How does an antibody grip a surface where greasy side chains and exposed backbone lie right beside charged groups? That was the problem at this site on subtilisin-chymotrypsin inhibitor-2A, a protease inhibitor from grasses. Every structure and binding effect I describe was computed, not measured.

The target was this: MSSVEKKPEGVNTGAGDRHNLKTEWPELVGKSVEEAKKVILQDKPEAQIIVLPVGTIVTMEYRIDRVRLFVDKLDNIAQVPRVG

The starting antibody Fv, numbered sequentially along each chain, was this: VH: EVQLVESGAEVKKPGASVKVSCKASGYTFTKYDIHWVRQAPGQRLEWMGWIDPDTGATKYSQKFQDRVTITRDTSASTAYMELSSLRSEDTAIYYCARERNRYDDSGRYVYPGPLDYWGQGTLVTVSS VL: QSALTQPASVSGSPGQSITISCTGTSSDIGLNNFVSWFQQHPGKAPKLMLYDVSKRPSGVSSRFSGSKSGNTASLTISGLQAEDEADYYCSSLARSYRWVFGGGTKLTVL

The predicted pose of the binder on its target:
């Protein structure tokens, strides 16, 4: 299973960028913020991670480097994290 | 009907601690957070912290975090607030209030709710 | 941690409408919809009048309404009655699941 090329775009962290443009992390729902930050930064080293309570109103401005984490009161991920 | 009944008034000297209880009835105690809010005479309401009765997790106001401890006893459906190193400025009525927590389809808490039911208040007087 | 700002007092005559403001920051008022309003008569515990900016709990008169614009939430009481004379507090969710109250507004009905 030669690395499937789908995922390895991240392999190219120093140069890439294209790659695969992973823009959401459904697997992180229910995980802690600490664990989620680790996974996101592994997949997207340039990510600017912003932690917000669920229900926070956000602008429609899209930023390719930003990943918002909407958390519950125990700091667990409550919604699928997405770039934007 | 939802009720929160607090313990009786307390008189304390500076430097002592006080522990106020809040007994809940009429609902499933572990499903709704309990908040503590105080009000000095003639002054505003001041949020002190909350407890999730199911997990025991707490969050405190930065002003009180060094002196307040909120706990619960699930078998007694009772929350407690303990304030240590009392000063005269701590003279106030201490309220417990229930948050109407909101949950998603899988039963997970995802939305904060209002403080919909309040205890009758406990007067704590700190005097030398 | 910082308090929400309310006027210290407002007044109105029976039958009139009055509005009480509650101003905070983007993080406690502007960017969430978890504003509540409480009525407190002397010697009594606060009573929830509005939540989620504009929603009324069962049993609260439709004379009480709420709105929000920018960093300011507002409580409007129409058809003012003598029993509306009380202290009114706003509250909202602040950062990190901490809560904050306004300083309170004394409403006098003339």
């Amino acid at each position: 299973m030669s690395s499937v090329e789908k995922k390895p775009e991240g392999v190219n962290t120093g140069a890439g960028d294209r790659h695969n443009l992973k823009t959401e992390w459904p697997e992180l729902v229910g995980k802690s913020v600490e664990e989620a930050k680790k996974v996101i930064l592994q997949d997207k080293p340039e990510a600017q991670i912003i932690v917000l309570p669920v229900g926070t109103i956000v602008t429609m401005e899209y930023r390719i480097d930003r990943v918002r984490l909407f958390v519950d009161k125990l700091d667990n991920i409550a919604q699928v994290p997405r770039v934007g | 009907e939802v009720q929160l009944v607090e313990s009786g008034a307390e008189v304390k000297k500076p430097g002592a601690s006080v522990k106020v209880s809040c007994k809940a009835s009429g609902y499933t105690f572990t499903k709704y957070d309990i908040h503590w809010v105080r009000q000095a005479p003639g002054q505003r309401l001041e949020w002190m912290g909350w407890i999730d009765p199911d997990t025991g997790a707490t969050k405190y106001s930065q002003k009180f975090q060094d002196r307040v401890t909120i706990t619960r006893d699930t078998s007694a459906s009772t929350a407690y607030m303990e304030l240590s190193s009392l000063r005269s400025e701590d003279t106030a009525i201490y309220y417990c209030a229930r948050e109407r927590n909101r949950y998603d389809d899988s039963g997970r808490y995802v939305y904060p709710g209002p403080l919909d039911y309040w205890g009758q208040g406990t007067l704590v007087t700190v005097s030398s | 941690q910082s308090a929400l700002t309310q006027p210290a007092s407002v007044s109105g005559s029976p039958g009139q409408s009055i509005t009480i403001s509650c101003t905070g920051t983007s993080s406690d008022i502007g960017l969430n919809n978890f504003v509540s309003w409480f009525q407190q008569h002397p010697g009594k515990a606060p009573k929830l009048m509005l939540y989620d900016v504009s929603k009324r709990p069962s049993g609260v008169s439709s004379r009480f309404s709420g709105s929000k614009s920018g960093n300011t939430a507002s409580l409007t009481i129409s058809g003012l009655q003598a029993e509306d004379e009380a202290d009114y507090y706003c509250s909202s969710l602040a950062r990190s699941y901490r809560w904050v109250f306004g300083g309170g507004t004394k409403l006098t009905v003339l």

At the outset, heavy-chain Asp33 and Asp52 formed salt bridges with target Lys73, flanked by heavy-chain Trp50 and Tyr109 and light-chain Tyr97. Heavy-chain Tyr111 met target Val54, light-chain Phe34 covered target Gly55, and light-chain Leu31 made a backbone hydrogen bond with target Ile57.

The first step was heavy-chain Pro112→Trp + light-chain Asn32→Val, which, it would seem, left predicted affinity lower. The proline had only grazed target Val54, and the asparagine target Gly55 and Ile57. The variant could not be placed reliably, so the cause stayed unclear.

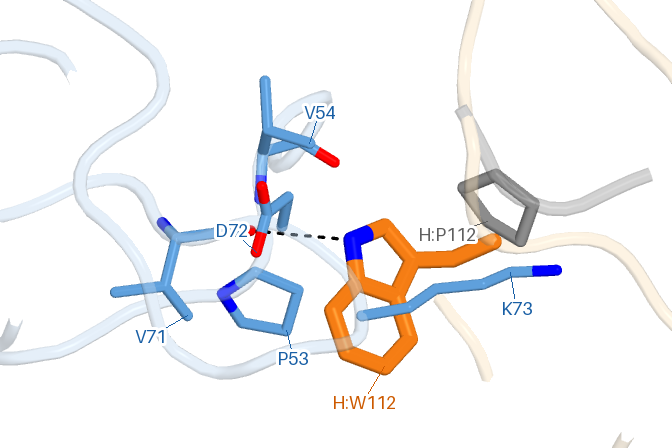
Heavy-chain Pro112→Trp is shown near target Val54 and Lys73, with the old side chain gray, the new one orange and target residues blue. Throughout, dashed lines are the polar contacts of just the one model drawn; the description keeps to bonds found in a majority of the models.

In simulations, the heavy-chain Asp52→Pro + light-chain Asn33→Phe variant was predicted to bind less favorably than the current lead, still the starting design. No dependable structure emerged, but proline could not have kept the aspartate's salt bridge to target Lys73. The asparagine had merely brushed target Ile57.

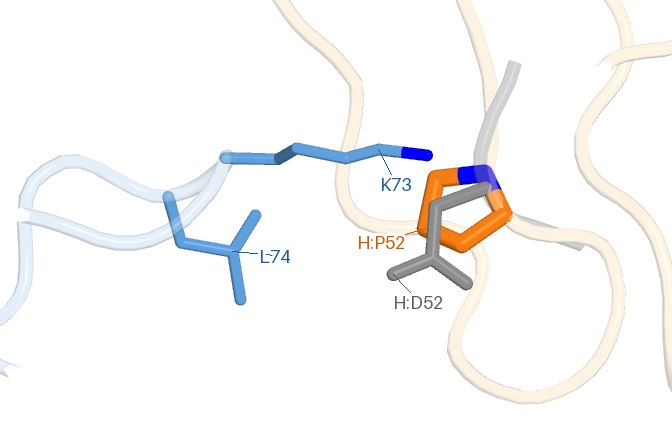
Heavy-chain Asp52→Pro appears beside target Lys73 and Leu74.

After heavy-chain Tyr109→Phe + light-chain Tyr97→Asn, the binder showed a loss in predicted affinity, and its placement was uncertain. Light-chain Tyr97 had rested against target Pro53, Asp72 and Lys73 while hydrogen-bonding to the backbone of target Val71. Asparagine was plausibly too short for both jobs, though this step did not isolate it.

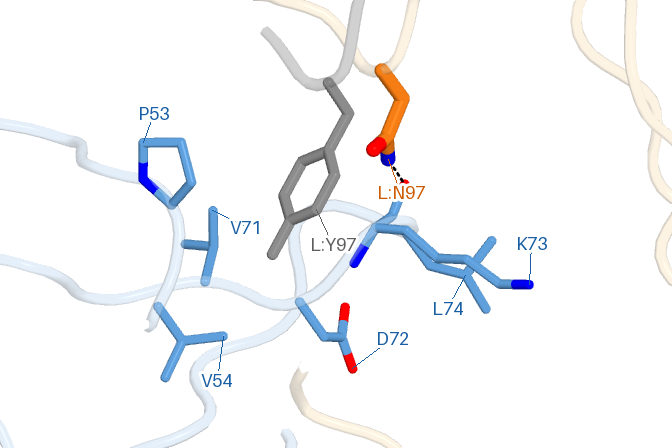
Light-chain Tyr97→Asn faces target Pro53, Val71, Asp72 and Lys73.

The modelled complex bearing heavy-chain Asn101→Trp + Arg108→Asn + Pro112→Phe was likely far looser than with the current lead. All three CDR-H3 residues had made only glancing contacts. Two bulky rings may have distorted the loop, but there was no trustworthy geometry to check.

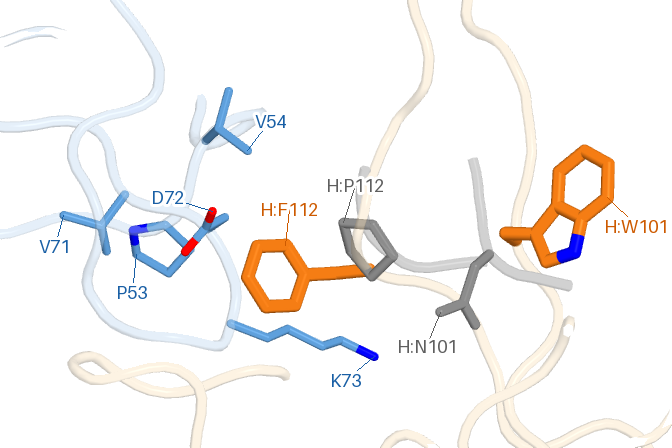
Heavy-chain Pro112→Phe + Asn101→Trp is drawn with target Val54, Asp72 and Lys73.

In terms of computed binding, heavy-chain Asp33→Thr + light-chain Asn32→Phe was an improvement, and became the current lead. Where asparagine had hardly reached the target, the new CDR-L1 ring lay across target Pro53, Gly55 and Thr56, a surface that plausibly suited phenylalanine's flat face.

Meanwhile, the CDR-H1 threonine hydrogen-bonded to target Lys73, which lost both aspartate salt bridges and gained one with heavy-chain Glu99. Either substitution, or both, could have produced the gain.

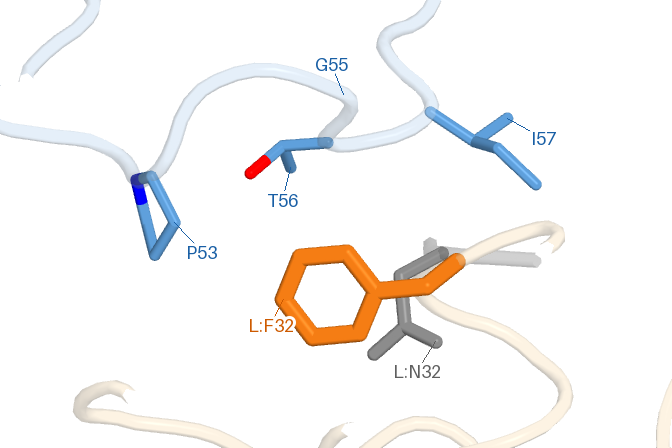
Light-chain Asn32→Phe sits by target Pro53, Gly55, Thr56 and Ile57.

Once heavy-chain Asp52→Thr + light-chain Phe32→Trp + light-chain Tyr97→Ser was introduced, the antibody became a much weaker predicted binder, with no credible placement. The aspartate had by then been leaning on target Leu74. I suspect the loss of the tyrosine's packing and hydrogen bonds, although tryptophan might also have overfilled the phenylalanine's place.

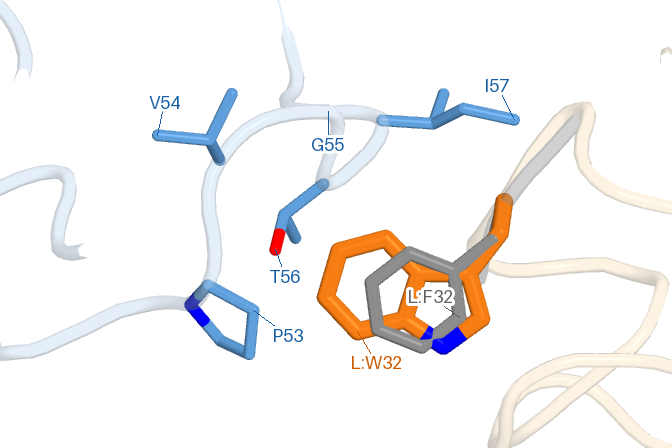
Light-chain Phe32→Trp is overlaid on the earlier pose, near target Pro53 through Ile57.

It would seem that heavy-chain Arg108→Lys + heavy-chain Tyr109→Phe + light-chain Asn33→Arg left modelled affinity lower. The ring traded target Asp72 and Lys73 for Val29 and Ala78, the new lysine found no lasting partner, and the new arginine settled against target Ile57. The added contacts apparently did not repay what was lost.

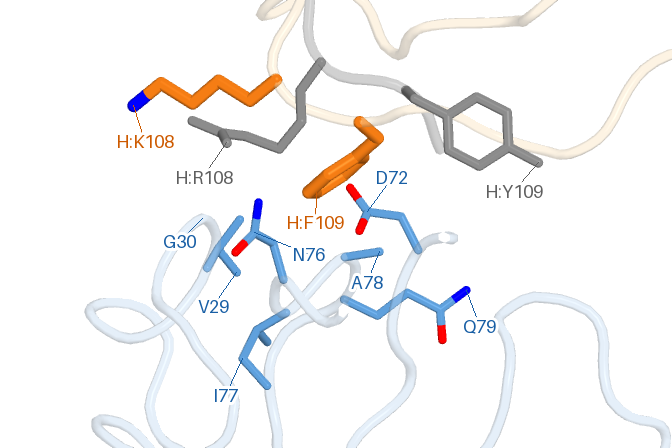
Heavy-chain Tyr109→Phe + Arg108→Lys appears with target Val29, Gly30, Asp72 and Ala78.

In simulations, the light-chain Leu93→Ile + Arg98→Ile variant was computed to bind less favorably than the current lead. Neither CDR-L3 position held the target before or after, so contacts did not explain this step.

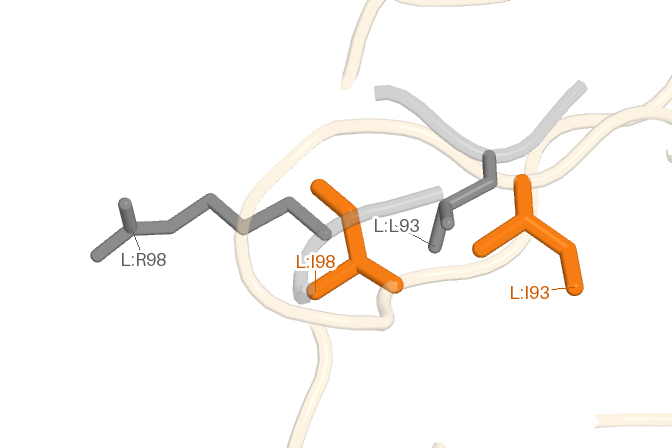
Light-chain Leu93→Ile + Arg98→Ile has no target residue near enough to draw.

After heavy-chain Thr33→Asp + Tyr109→Ile, the binder showed a large loss in predicted affinity and could not be positioned with confidence. The threonine had hydrogen-bonded to target Lys73, and the tyrosine had covered target Asp72 and Lys73. Disturbing two of that lysine's neighbors together may have been costly, even with a negative charge restored.

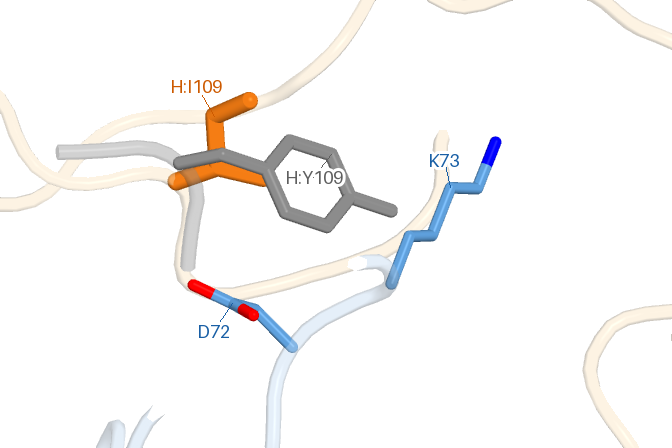
Heavy-chain Tyr109→Ile is seen beside target Asp72 and Lys73.

The modelled complex bearing heavy-chain Asp54→Gly + Arg100→Met was likely tighter, and both substitutions were carried forward. Neither position, in CDR-H2 and CDR-H3 respectively, touched the target steadily in either form. An indirect effect on loop shape was possible, but the contacts offered no explanation.

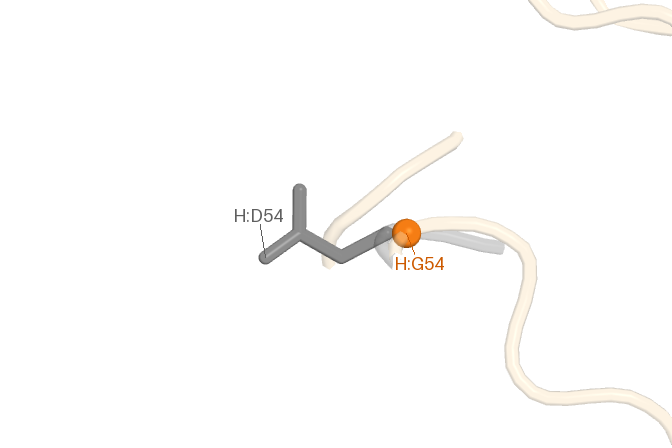
Heavy-chain Asp54→Gly is shown with no target residue in drawing range.

In terms of predicted binding, heavy-chain Asp104→Val + light-chain Leu31→Val was a long step backward. The light-chain valine kept the backbone hydrogen bond to target Ile57 but lost leucine's packing against target Thr56, perhaps for lack of reach. The heavy-chain position stayed at the fringe, near target Ala78.

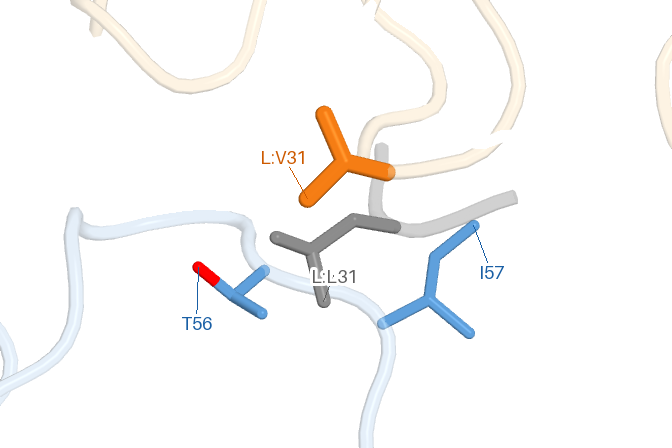
Light-chain Leu31→Val lies next to target Thr56 and Ile57.

Once heavy-chain Lys31→Thr + light-chain Arg95→Gly + light-chain Ser96→Phe was introduced, the antibody became a tighter predicted binder and the current lead. None of the old residues had engaged the target consistently. Now the CDR-L3 phenylalanine lay along target Val51, Leu52 and Pro53, the glycine skimmed that proline, and the threonine stayed clear. Covering this hydrophobic strand may have helped, although the three substitutions arrived together.

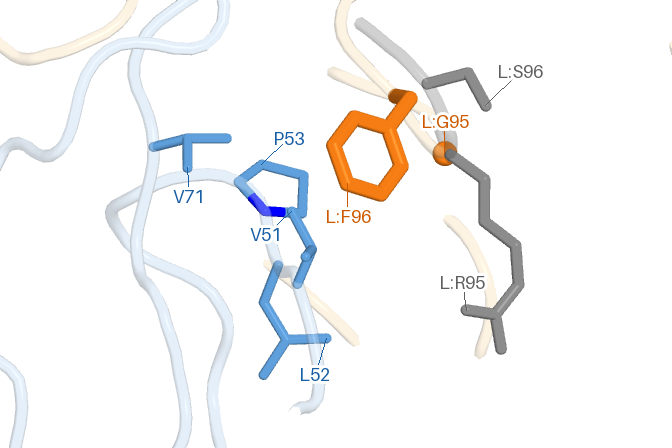
Light-chain Ser96→Phe + Arg95→Gly appears with target Val51, Leu52 and Pro53.

It would seem that heavy-chain Tyr103→Leu + Arg108→Thr left computed affinity lower. Neither new residue held the target, and the arginine's faint contacts vanished. Heavy-chain Val110 also left target Ala78 while heavy-chain Tyr109 met target Asp72, suggesting that CDR-H3 had rearranged.

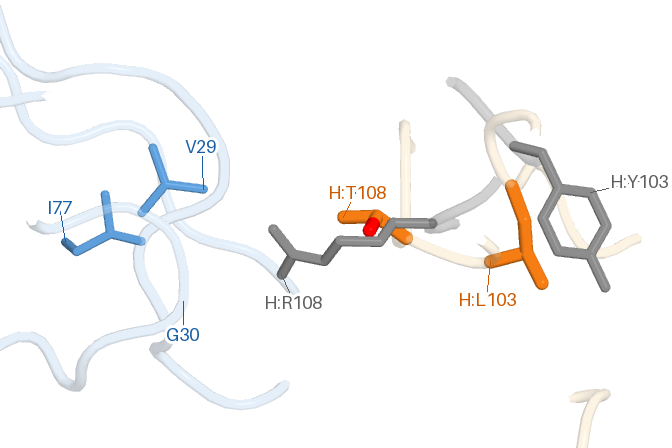
Heavy-chain Arg108→Thr + Tyr103→Leu is drawn near target Val29, Gly30 and Ile77.

In simulations, the heavy-chain Tyr111→Leu + light-chain Phe96→Ile variant was predicted to bind far less favorably than the current lead. Leucine only grazed target Val54, where tyrosine had packed, and isoleucine kept target Pro53 but lost Val51 and Leu52. Hydrophobicity alone seemed a poor replacement for a broad ring.

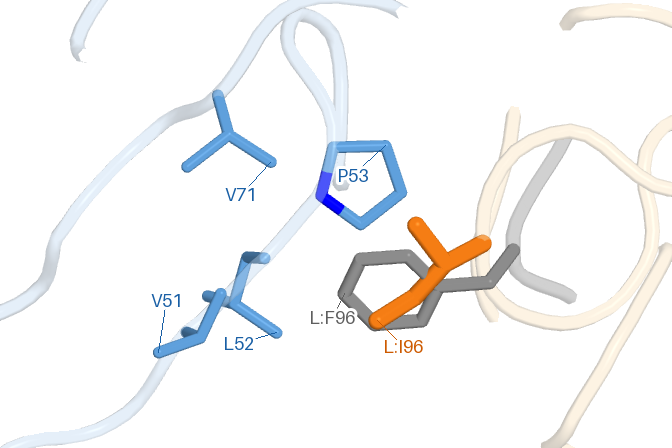
Light-chain Phe96→Ile faces target Val51, Leu52 and Pro53.

After heavy-chain Thr33→Ile + light-chain Phe96→Asn + light-chain Tyr97→Met, the binder showed a steep loss in predicted affinity, with no reliable complex. The substitutions removed two rings, along with the hydroxyls available to target Lys73 and the target backbone. Any of these could have mattered.

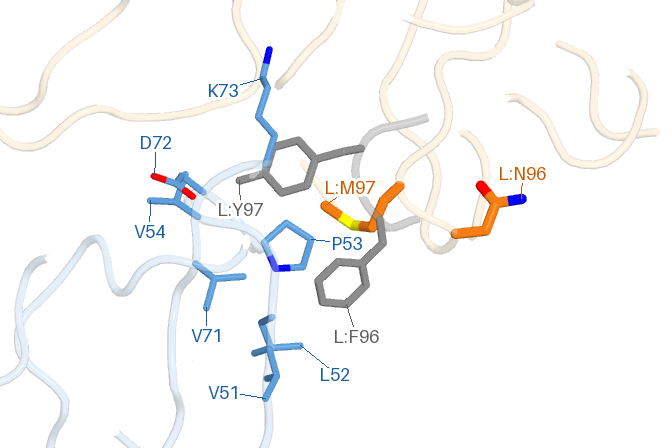
Light-chain Tyr97→Met + Phe96→Asn is overlaid on the earlier pose, beside target Val51, Pro53, Val71 and Lys73.

The modelled complex bearing light-chain Phe32→Thr + Phe96→Ser was likely much looser. Both rings' packing around target Pro53 disappeared, the antibody shifted, and heavy-chain Tyr111 came off target Val54. The serine and heavy-chain Lys59 made new polar contacts with target Asp75, apparently too little to compensate.

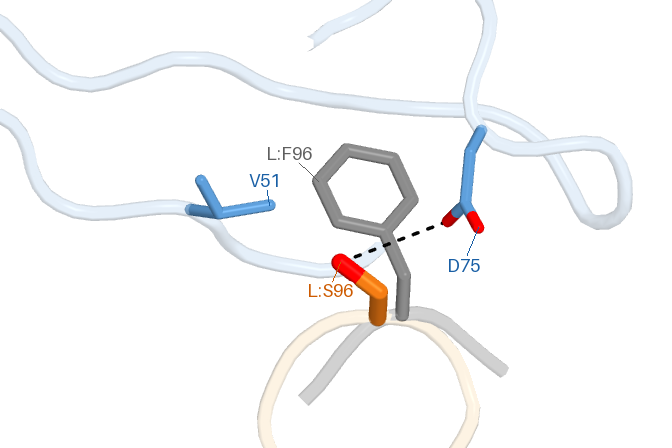
Light-chain Phe96→Ser is shown near target Val51 and Asp75, with the old binder overlaid on the new pose.

So the best design came from the twelfth step. It carried heavy-chain Lys31→Thr + Asp33→Thr + Asp54→Gly + Arg100→Met and light-chain Asn32→Phe + Arg95→Gly + Ser96→Phe. It was predicted to bind far better than the start, with moderate confidence in its interface.

Its sequence was this: VH: EVQLVESGAEVKKPGASVKVSCKASGYTFTTYTIHWVRQAPGQRLEWMGWIDPGTGATKYSQKFQDRVTITRDTSASTAYMELSSLRSEDTAIYYCAREMNRYDDSGRYVYPGPLDYWGQGTLVTVSS VL: QSALTQPASVSGSPGQSITISCTGTSSDIGLFNFVSWFQQHPGKAPKLMLYDVSKRPSGVSSRFSGSKSGNTASLTISGLQAEDEADYYCSSLAGFYRWVFGGGTKLTVL

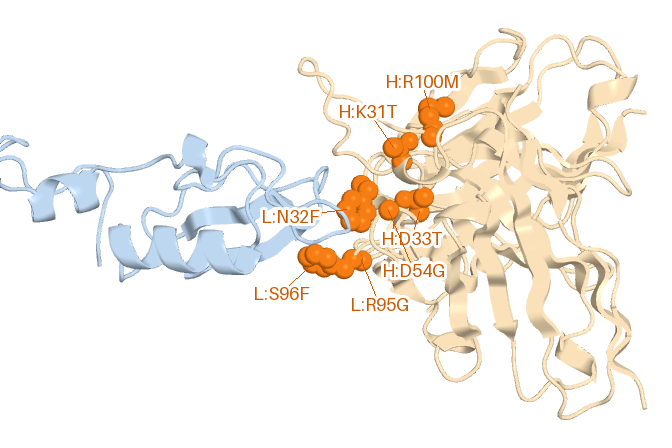
The whole final complex shows the target pale blue, the binder pale orange and the substituted side chains as orange spheres.

What, then, did this target want? The predictions favored aromatic rings around target Pro53: phenylalanines at light-chain 32 and 96, and light-chain Tyr97, which also hydrogen-bonded to the backbone of target Val54 and Val71. They favored keeping heavy-chain Tyr111 against target Val54 and light-chain Leu31 against target Thr56. Around target Lys73, they favored a mixture of heavy-chain partners: a hydroxyl from Thr33, a charge from Glu99 and packing from Trp50.

Since every step combined substitutions, these preferences remained inferences. Still, the predictions argued against trading those rings for polar or aliphatic side chains, crowding CDR-H3 with new rings, or assuming that a residue without target contacts was free to change.